# A minibinder at the surface of a GNAT domain

The target was a Gcn5-related N-acetyltransferase (GNAT) domain from Eubacteriales. Its binding site combined strands, helices and loops, offering exposed backbone alongside charged and hydrophobic side chains.

Target sequence: MQIIKLTNEYKEEVFRMMKVFYASSAVIHKSSDAILTQDIDDCISDNPFIEGYVLKENDSVIGYSMISKNYTTEYGGLCIWIEDLYFKEKARGKGYASVYFKFLEDTYREAVRFKLQVEMENTSAIEAYHKSGYGMSEYRLMTKEMDKN

Starting minibinder, 68 residues: MSEVEREIYRAILFQLGGNKELAREILEAAVAAVGDEEKAKAAAEKYQSYINPNIFMRRYEELVKASQ

Modelled complex:
Amino acid sequence: MQIIKLTNEYKEEVFRMMKVFYASSAVIHKSSDAILTQDIDDCISDNPFIEGYVLKENDSVIGYSMISKNYTTEYGGLCIWIEDLYFKEKARGKGYASVYFKFLEDTYREAVRFKLQVEMENTSAIEAYHKSGYGMSEYRLMTKEMDKN
Amino acid sequence: MSEVEREIYRAILFQLGGNKELAREILEAAVAAVGDEEKAKAAAEKYQSYINPNIFMRRYEELVKASQ
């Protein structure tokens, strides 16, 4: 599997994959098309808080990922949050998630923590993430949604 | 290291979350390509997993301008 930075060449295909991903049970909040487009544009920019990736098998796009970066004071360093990880159906079950996690660890070698969210009903994903060294967090997240002015 | 090189290094380093070895490698590839745009394009493609090729070429052009 090849992993490359999201560029303008892939914008339309990544947008189509995002529409599928955000419509799925993997995503609770159904973000607008404007938000998804903004996410892609920020991933193409030099915005330091977000990065986007295109996942390829040979010359075929098979998925995408988006990450955010923050400081975690509890662990004293960089935290990488895997916001989106999506594979087309034909690319599933090939161990590509593990290849992607390894790529992130090698790229962000100074990171002290990696985070992701998974639905509790998604037992196959949880098992795969456990094999990659992820564990369930003991904290619960509390959120407040703000209206943009 | 020149001031321009140092500033480019810091920008790449920040984008890579503090990966000093990778940031240095990318900077060195850009510096080595000064005077050879085809070499710069090849380096942009080589590192396209870590830095957007358009951003790499923008950093490269900053190095070229500073070398004049």

Every structure and binding effect described here was predicted by computation, and none is an experimental finding. At each step, a script made one edit to the working design, meaning the best design so far, and the result was compared with that design. Edits always refer to binder residues.

## Helices facing the target's Asp46–Pro48 loop

The first step was Ile55→Tyr, in the binder's fourth helix, where isoleucine rested against target Asp46. The prediction was that this edit weakened binding, so Ile55 stayed. The variant could not be placed reliably on the target, leaving no new contacts to interpret. The aromatic ring may have been too bulky for the space.

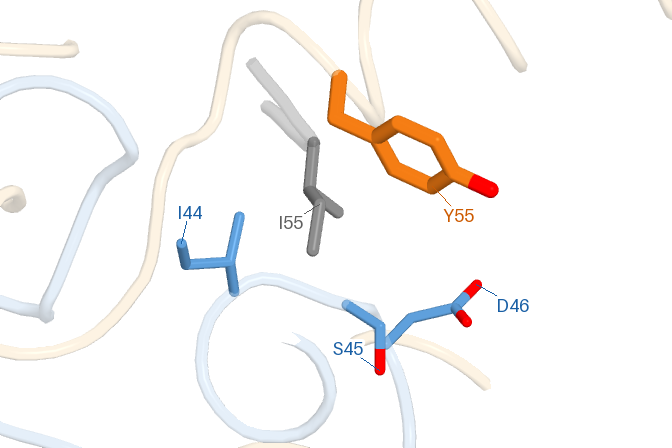
Ile55→Tyr laid onto the earlier design's pose, with the old side chain gray, the new one orange, and target Ile44, Ser45 and Asp46 blue. Here and below, any dashes link polar atoms that lie close in one sampled model; only those that persist from model to model count as bonds in the text.

Phe14→Val, in the first helix, replaced a ring that lay against target Pro48. Under this edit, predicted affinity went up, and Val14 entered the working design. Valine only grazed target Pro48 and Lys69, but binder Gln15 now leaned on target Asp46, and binder Arg59 formed a salt bridge with that aspartate. The smaller side chain perhaps let other residues settle closer to the loop.

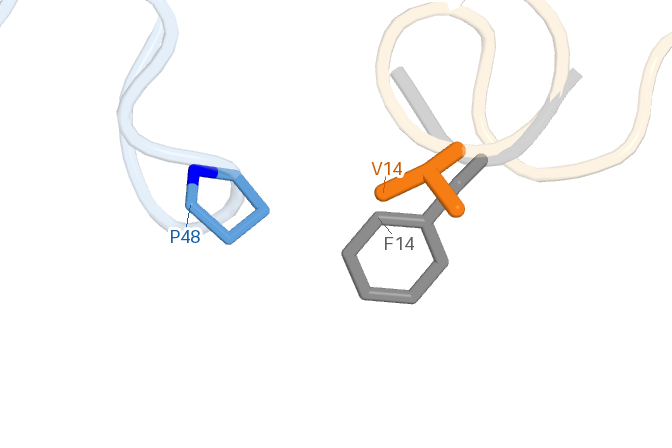
Phe14→Val beside target Pro48.

## Polar side chains and the target backbone

Asn19→Trp changed a loop residue that hydrogen-bonded to the backbone of target Asp106 and Thr107. With this edit made, binding was expected to be far poorer, and Asn19 was retained. No dependable binding arrangement emerged. A large indole probably could not reproduce the close hydrogen bonding of a small amide.

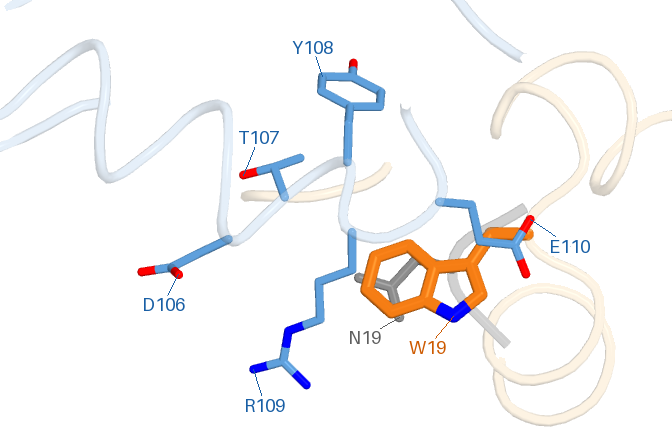
Asn19→Trp near target Asp106 through Glu110.

Next came Gln15→Lys in the first helix. Glutamine touched target Asp46, while its own backbone hydrogen-bonded to target Lys69. The edit was worth a look because it improved predicted binding, and it was carried forward. Lysine made a salt bridge with target Glu51 and hydrogen bonds to the backbone of target Ser45, Asn47 and Ile50. Its backbone kept the bond to target Lys69 and also reached target Tyr108. Backbone carbonyls beside a carboxylate suit a positive ammonium group, which plausibly explained the gain.

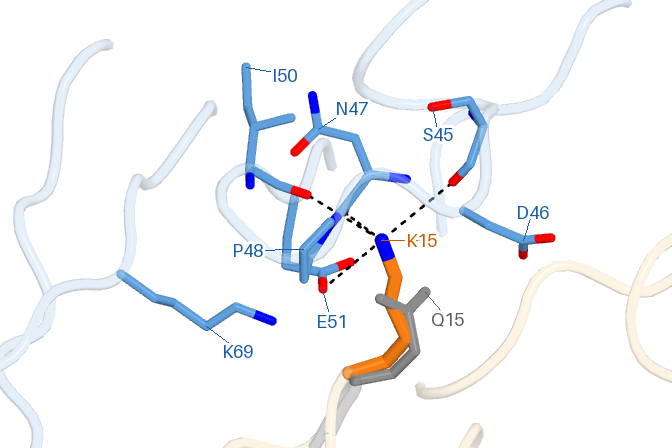
Gln15→Lys among target Ser45, Asn47, Ile50, Glu51 and Lys69.

Asn52→Tyr altered a loop residue that, in this working design, lightly brushed target Lys5, Leu6, Thr7 and Ile44. The calculation suggested that the edit greatly weakened binding, and it was dropped. The variant's position on the target was uncertain. One possibility was that tyrosine did not fit, since light contact need not mean spare room.

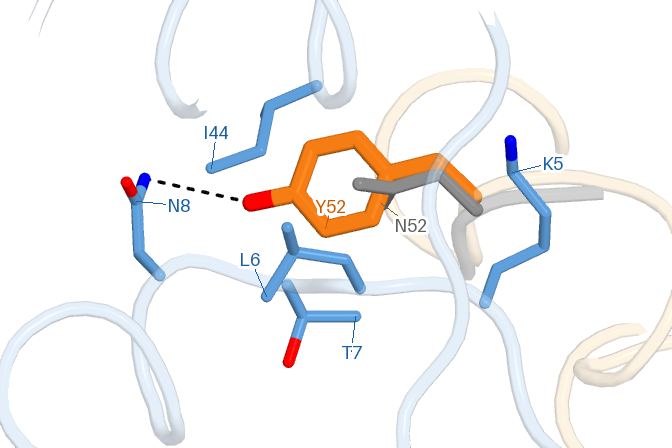
Asn52→Tyr near target Lys5, Leu6, Thr7 and Ile44.

Asn19→Leu exchanged the amide bonded to the backbone of target Asp106 and Thr107 for a hydrocarbon of similar size. Computed affinity fell sharply under this edit, so asparagine remained. No trustworthy complex was obtained. Because leucine's side chain cannot hydrogen-bond, the result suggested that polarity mattered here, beyond any question of bulk.

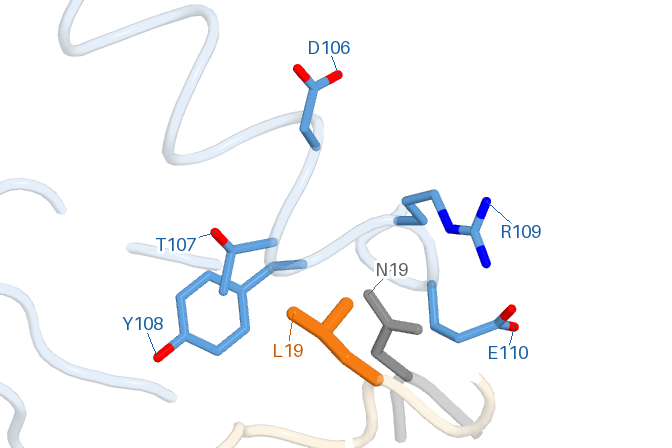
Asn19→Leu laid onto the earlier design's pose, beside target Asp106 through Glu110.

## The binder's first and second helices

Leu16→Gly removed a first-helix side chain that made only glancing contact with target Thr107 and Tyr108. Once this edit was made, binding was predicted to be much poorer, and Leu16 was kept. Glycine still skimmed target Thr107, but the surrounding contacts shifted. The backbone of binder Lys15 lost its bonds to target Lys69 and Tyr108, and binder Asn19 lost its bond to the target Thr107 backbone. Binder Lys15 instead met target Lys5 and Asp46, and the backbone of binder Val14 bonded to target Lys69. Glycine tends to destabilize helices, so leucine may have been holding its neighbors in position.

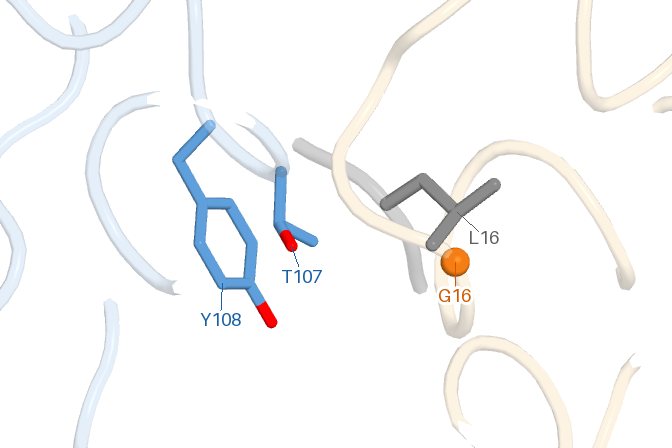
Leu16→Gly beside target Thr107 and Tyr108.

Ala30→Leu enlarged a second-helix residue that had no consistent contact with the target. This edit deserved attention because it improved modelled binding, and Leu30 joined the working design. Leucine made no lasting target contact either, so the contacts did not explain the gain. Better packing within the binder was one untested possibility.

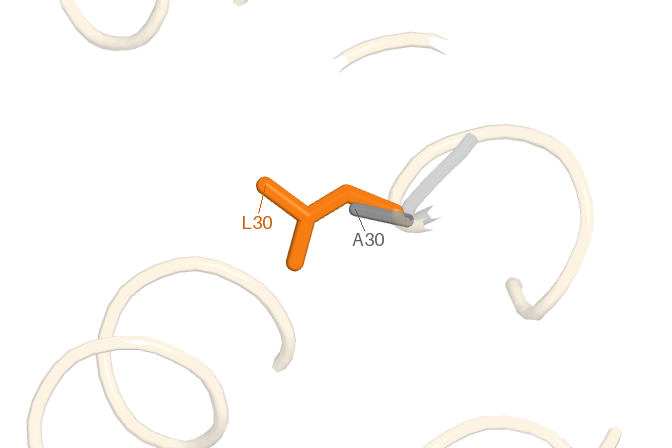
Ala30→Leu, with no target residue close enough to be drawn.

Val14→Phe restored the original ring where valine sat at the fringe of target Pro48 and Lys69. The prediction was that this reversal weakened binding, so Val14 stayed. Phenylalanine again lay against target Pro48. Both directions of the swap thus favored valine, suggesting that accommodating the ring cost more than its contact returned.

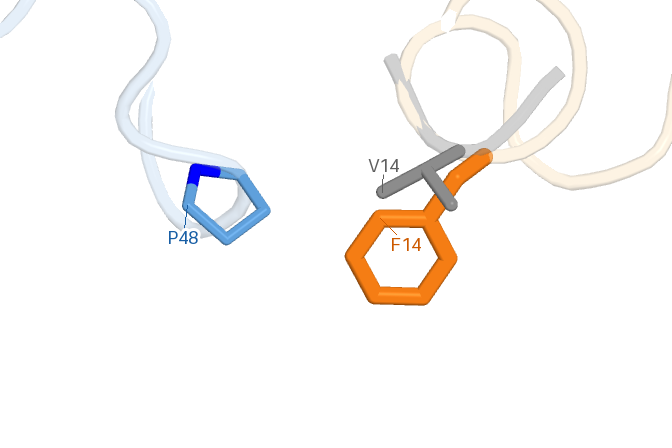
Val14→Phe beside target Pro48.

## The binder's fourth helix and the loop before it

Ile55→Lys put a positive charge where isoleucine rested on target Asp46. Under this edit, predicted affinity went down steeply, and Ile55 was retained. Lysine formed a salt bridge with target Asp46 and hydrogen-bonded to the backbone of target Ile44 and Ser45. However, binder Arg59 lost its bridge to that aspartate, and binder Asn52 traded its bond to the target Leu6 backbone for contact with target Thr7. Lysine may have competed with the arginine and disturbed the loop. Together with the tyrosine result, this pointed to a preference for a compact, nonpolar side chain.

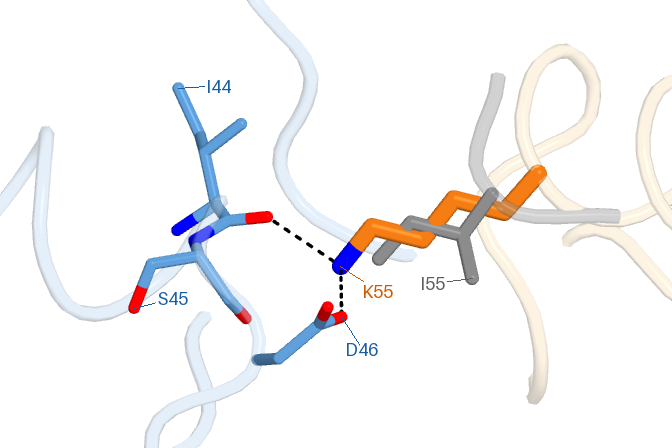
Ile55→Lys beside target Ile44, Ser45 and Asp46.

Asn52→Leu replaced an amide that, in the current working design, hydrogen-bonded to the backbone of target Leu6. With leucine in place, binding was expected to be far poorer, and the edit was discarded. Leucine nestled against target Lys5, Thr7 and Ile44, but the hydrogen bond was gone, as was the bridge from binder Arg59 to target Asp46. As with tyrosine, added hydrophobic surface seemed a poor substitute for a small amide.

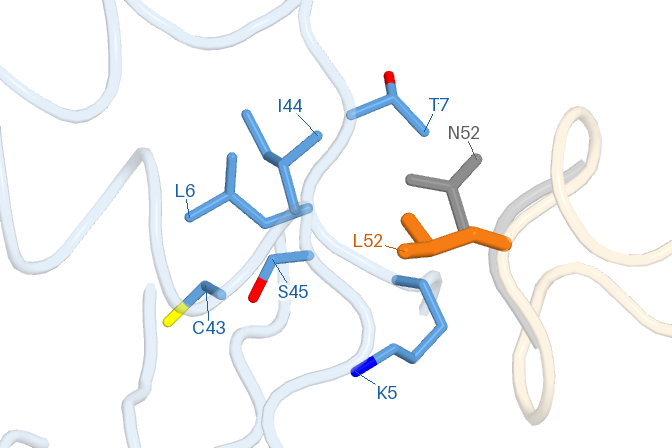
Asn52→Leu near target Lys5, Leu6, Thr7 and Ile44.

Tyr50→Phe removed the hydroxyl from a loop residue lying against target Phe103 and Thr107. The edit was informative because it left predicted binding about the same, and the working design kept Tyr50. Phenylalanine touched the same target residues, which suggested that the ring did most of the work.

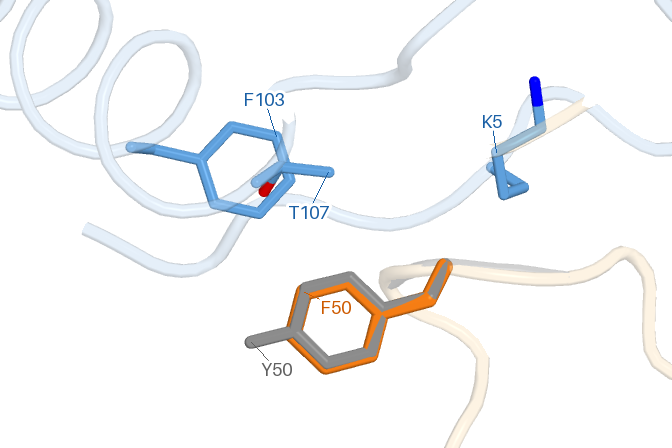
Tyr50→Phe near target Lys5, Phe103 and Thr107.

## The target's strands and adjoining surfaces

Lys15→His replaced the side chain that paired with target Glu51 and bonded to the backbone of target Asn47 and Ile50. The calculation indicated much weaker binding, so Lys15 stayed. Histidine hydrogen-bonded to target Glu51, touched target Asp46 and bonded to its backbone, while its own backbone still engaged target Lys69 and Tyr108. Yet the salt bridge to target Glu51 disappeared, as did that between binder Arg59 and target Asp46. Shorter and usually neutral, histidine probably lacked the reach and charge that suited this spot.

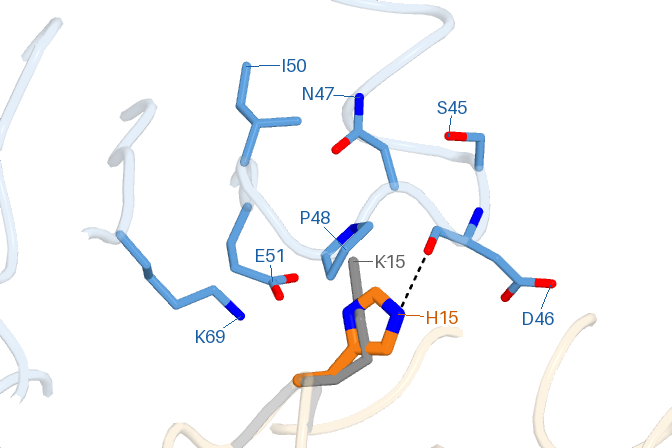
Lys15→His among target Asp46, Asn47, Ile50, Glu51 and Lys69.

Ser49→Tyr enlarged a loop residue that hydrogen-bonded to the backbone of target Ile3 and sat against target Phe103. Modelled affinity dropped sharply under this edit, and Ser49 remained. The variant had no reliable placement. Although both side chains carry a hydroxyl, tyrosine holds it much farther out, so it probably could not make the same bond in the same space.

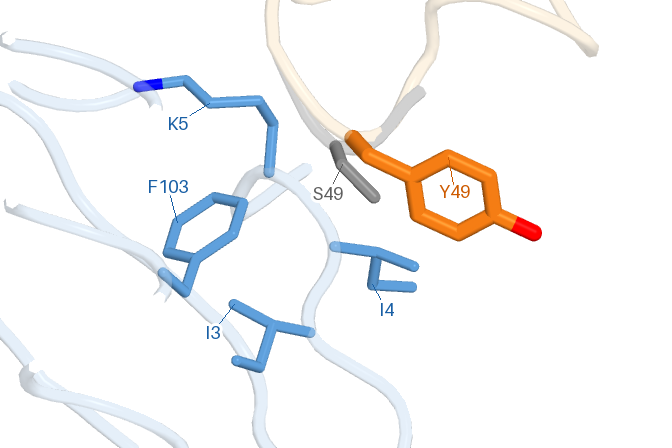
Ser49→Tyr near target Ile3, Ile4, Lys5 and Phe103.

Lys15→Phe put a nonpolar ring where lysine engaged target Glu51 and the backbone of target Asn47 and Ile50. With this edit made, binding was predicted to be far poorer, and lysine was again retained. The bound arrangement was too uncertain to read. Phenylalanine offers neither charge nor a side-chain hydrogen-bond donor, consistent with the idea that an ammonium group suited this position.

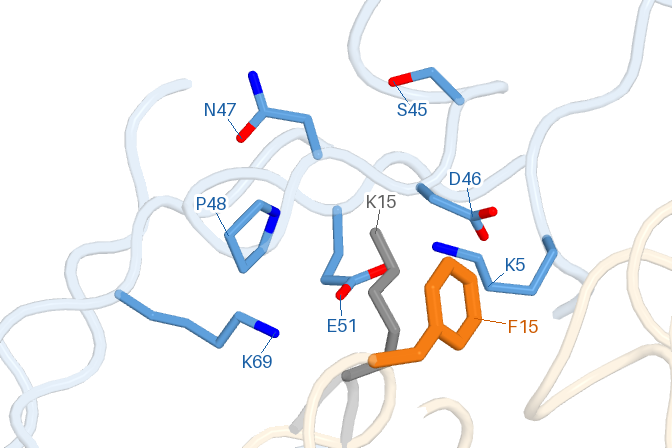
Lys15→Phe laid onto the earlier design's pose, near target Asp46, Asn47, Glu51 and Lys69.

Asn19→Thr substituted a shorter, hydroxyl-bearing side chain for the amide bonded to the backbone of target Asp106 and Thr107. The edit merited a look because it impaired predicted binding despite remaining polar, and it was not adopted. Threonine bonded to the backbone of target Thr107 and Arg109 and leaned on that arginine. The bond to target Asp106 was lost, as was the link from the binder Lys15 backbone to target Tyr108. The penalty was smaller than for tryptophan or leucine, suggesting that a small polar residue could partly stand in for asparagine.

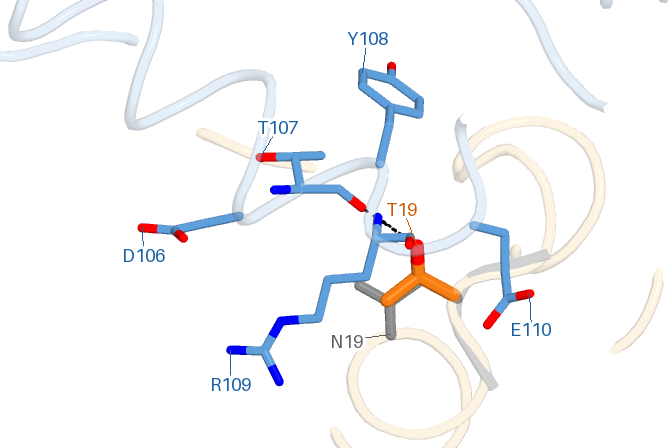
Asn19→Thr near target Asp106 through Glu110.

## The interface as a whole

The best design carried Phe14→Val, Gln15→Lys and Ala30→Leu. It was predicted to bind far better than the starting design, and its interface was modelled with confidence.

Final sequence: MSEVEREIYRAILVKLGGNKELAREILEALVAAVGDEEKAKAAAEKYQSYINPNIFMRRYEELVKASQ

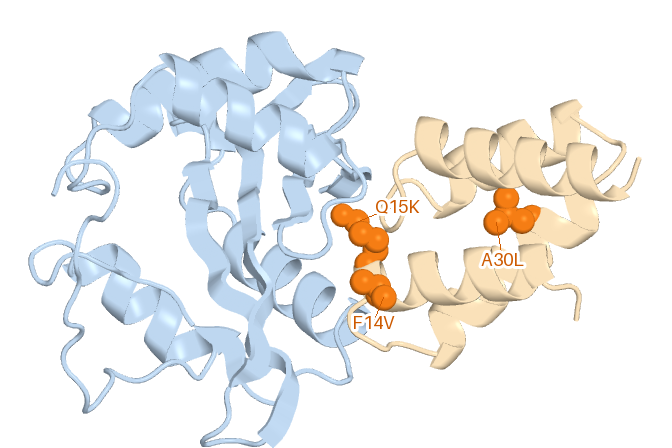
The whole final complex, with the target pale blue, the binder pale orange and the side chains that differ from the start as orange spheres.

The predictions favored a binder that met the target's exposed backbone with well-placed polar groups. At binder position 15, that meant a long, positive lysine reaching target Glu51 and the nearby backbone. In the binder's loops, it meant small polar residues: Asn19 for target Asp106 and Thr107, Ser49 for target Ile3, and Asn52 for target Leu6. Binder Gln48, never edited, rested on target Ile4 and paired backbone to backbone with target Lys5.

Around target Asp46, the favored arrangement was the binder's nonpolar Ile55, with salt bridges from its unedited Arg58 and Arg59. Either tyrosine or phenylalanine served at binder position 50, against target Phe103 and Thr107. Where the binder made little or no contact, the predictions preferred valine at 14 and leucine at 16 and 30.

They disfavored aromatic rings at binder positions 14, 15, 19, 49, 52 and 55, leucine in place of Asn19 or Asn52, glycine at 16, and lysine at 55. Several of these edits created new contacts while disrupting existing ones, so each was best judged by its predicted effect on the whole interface.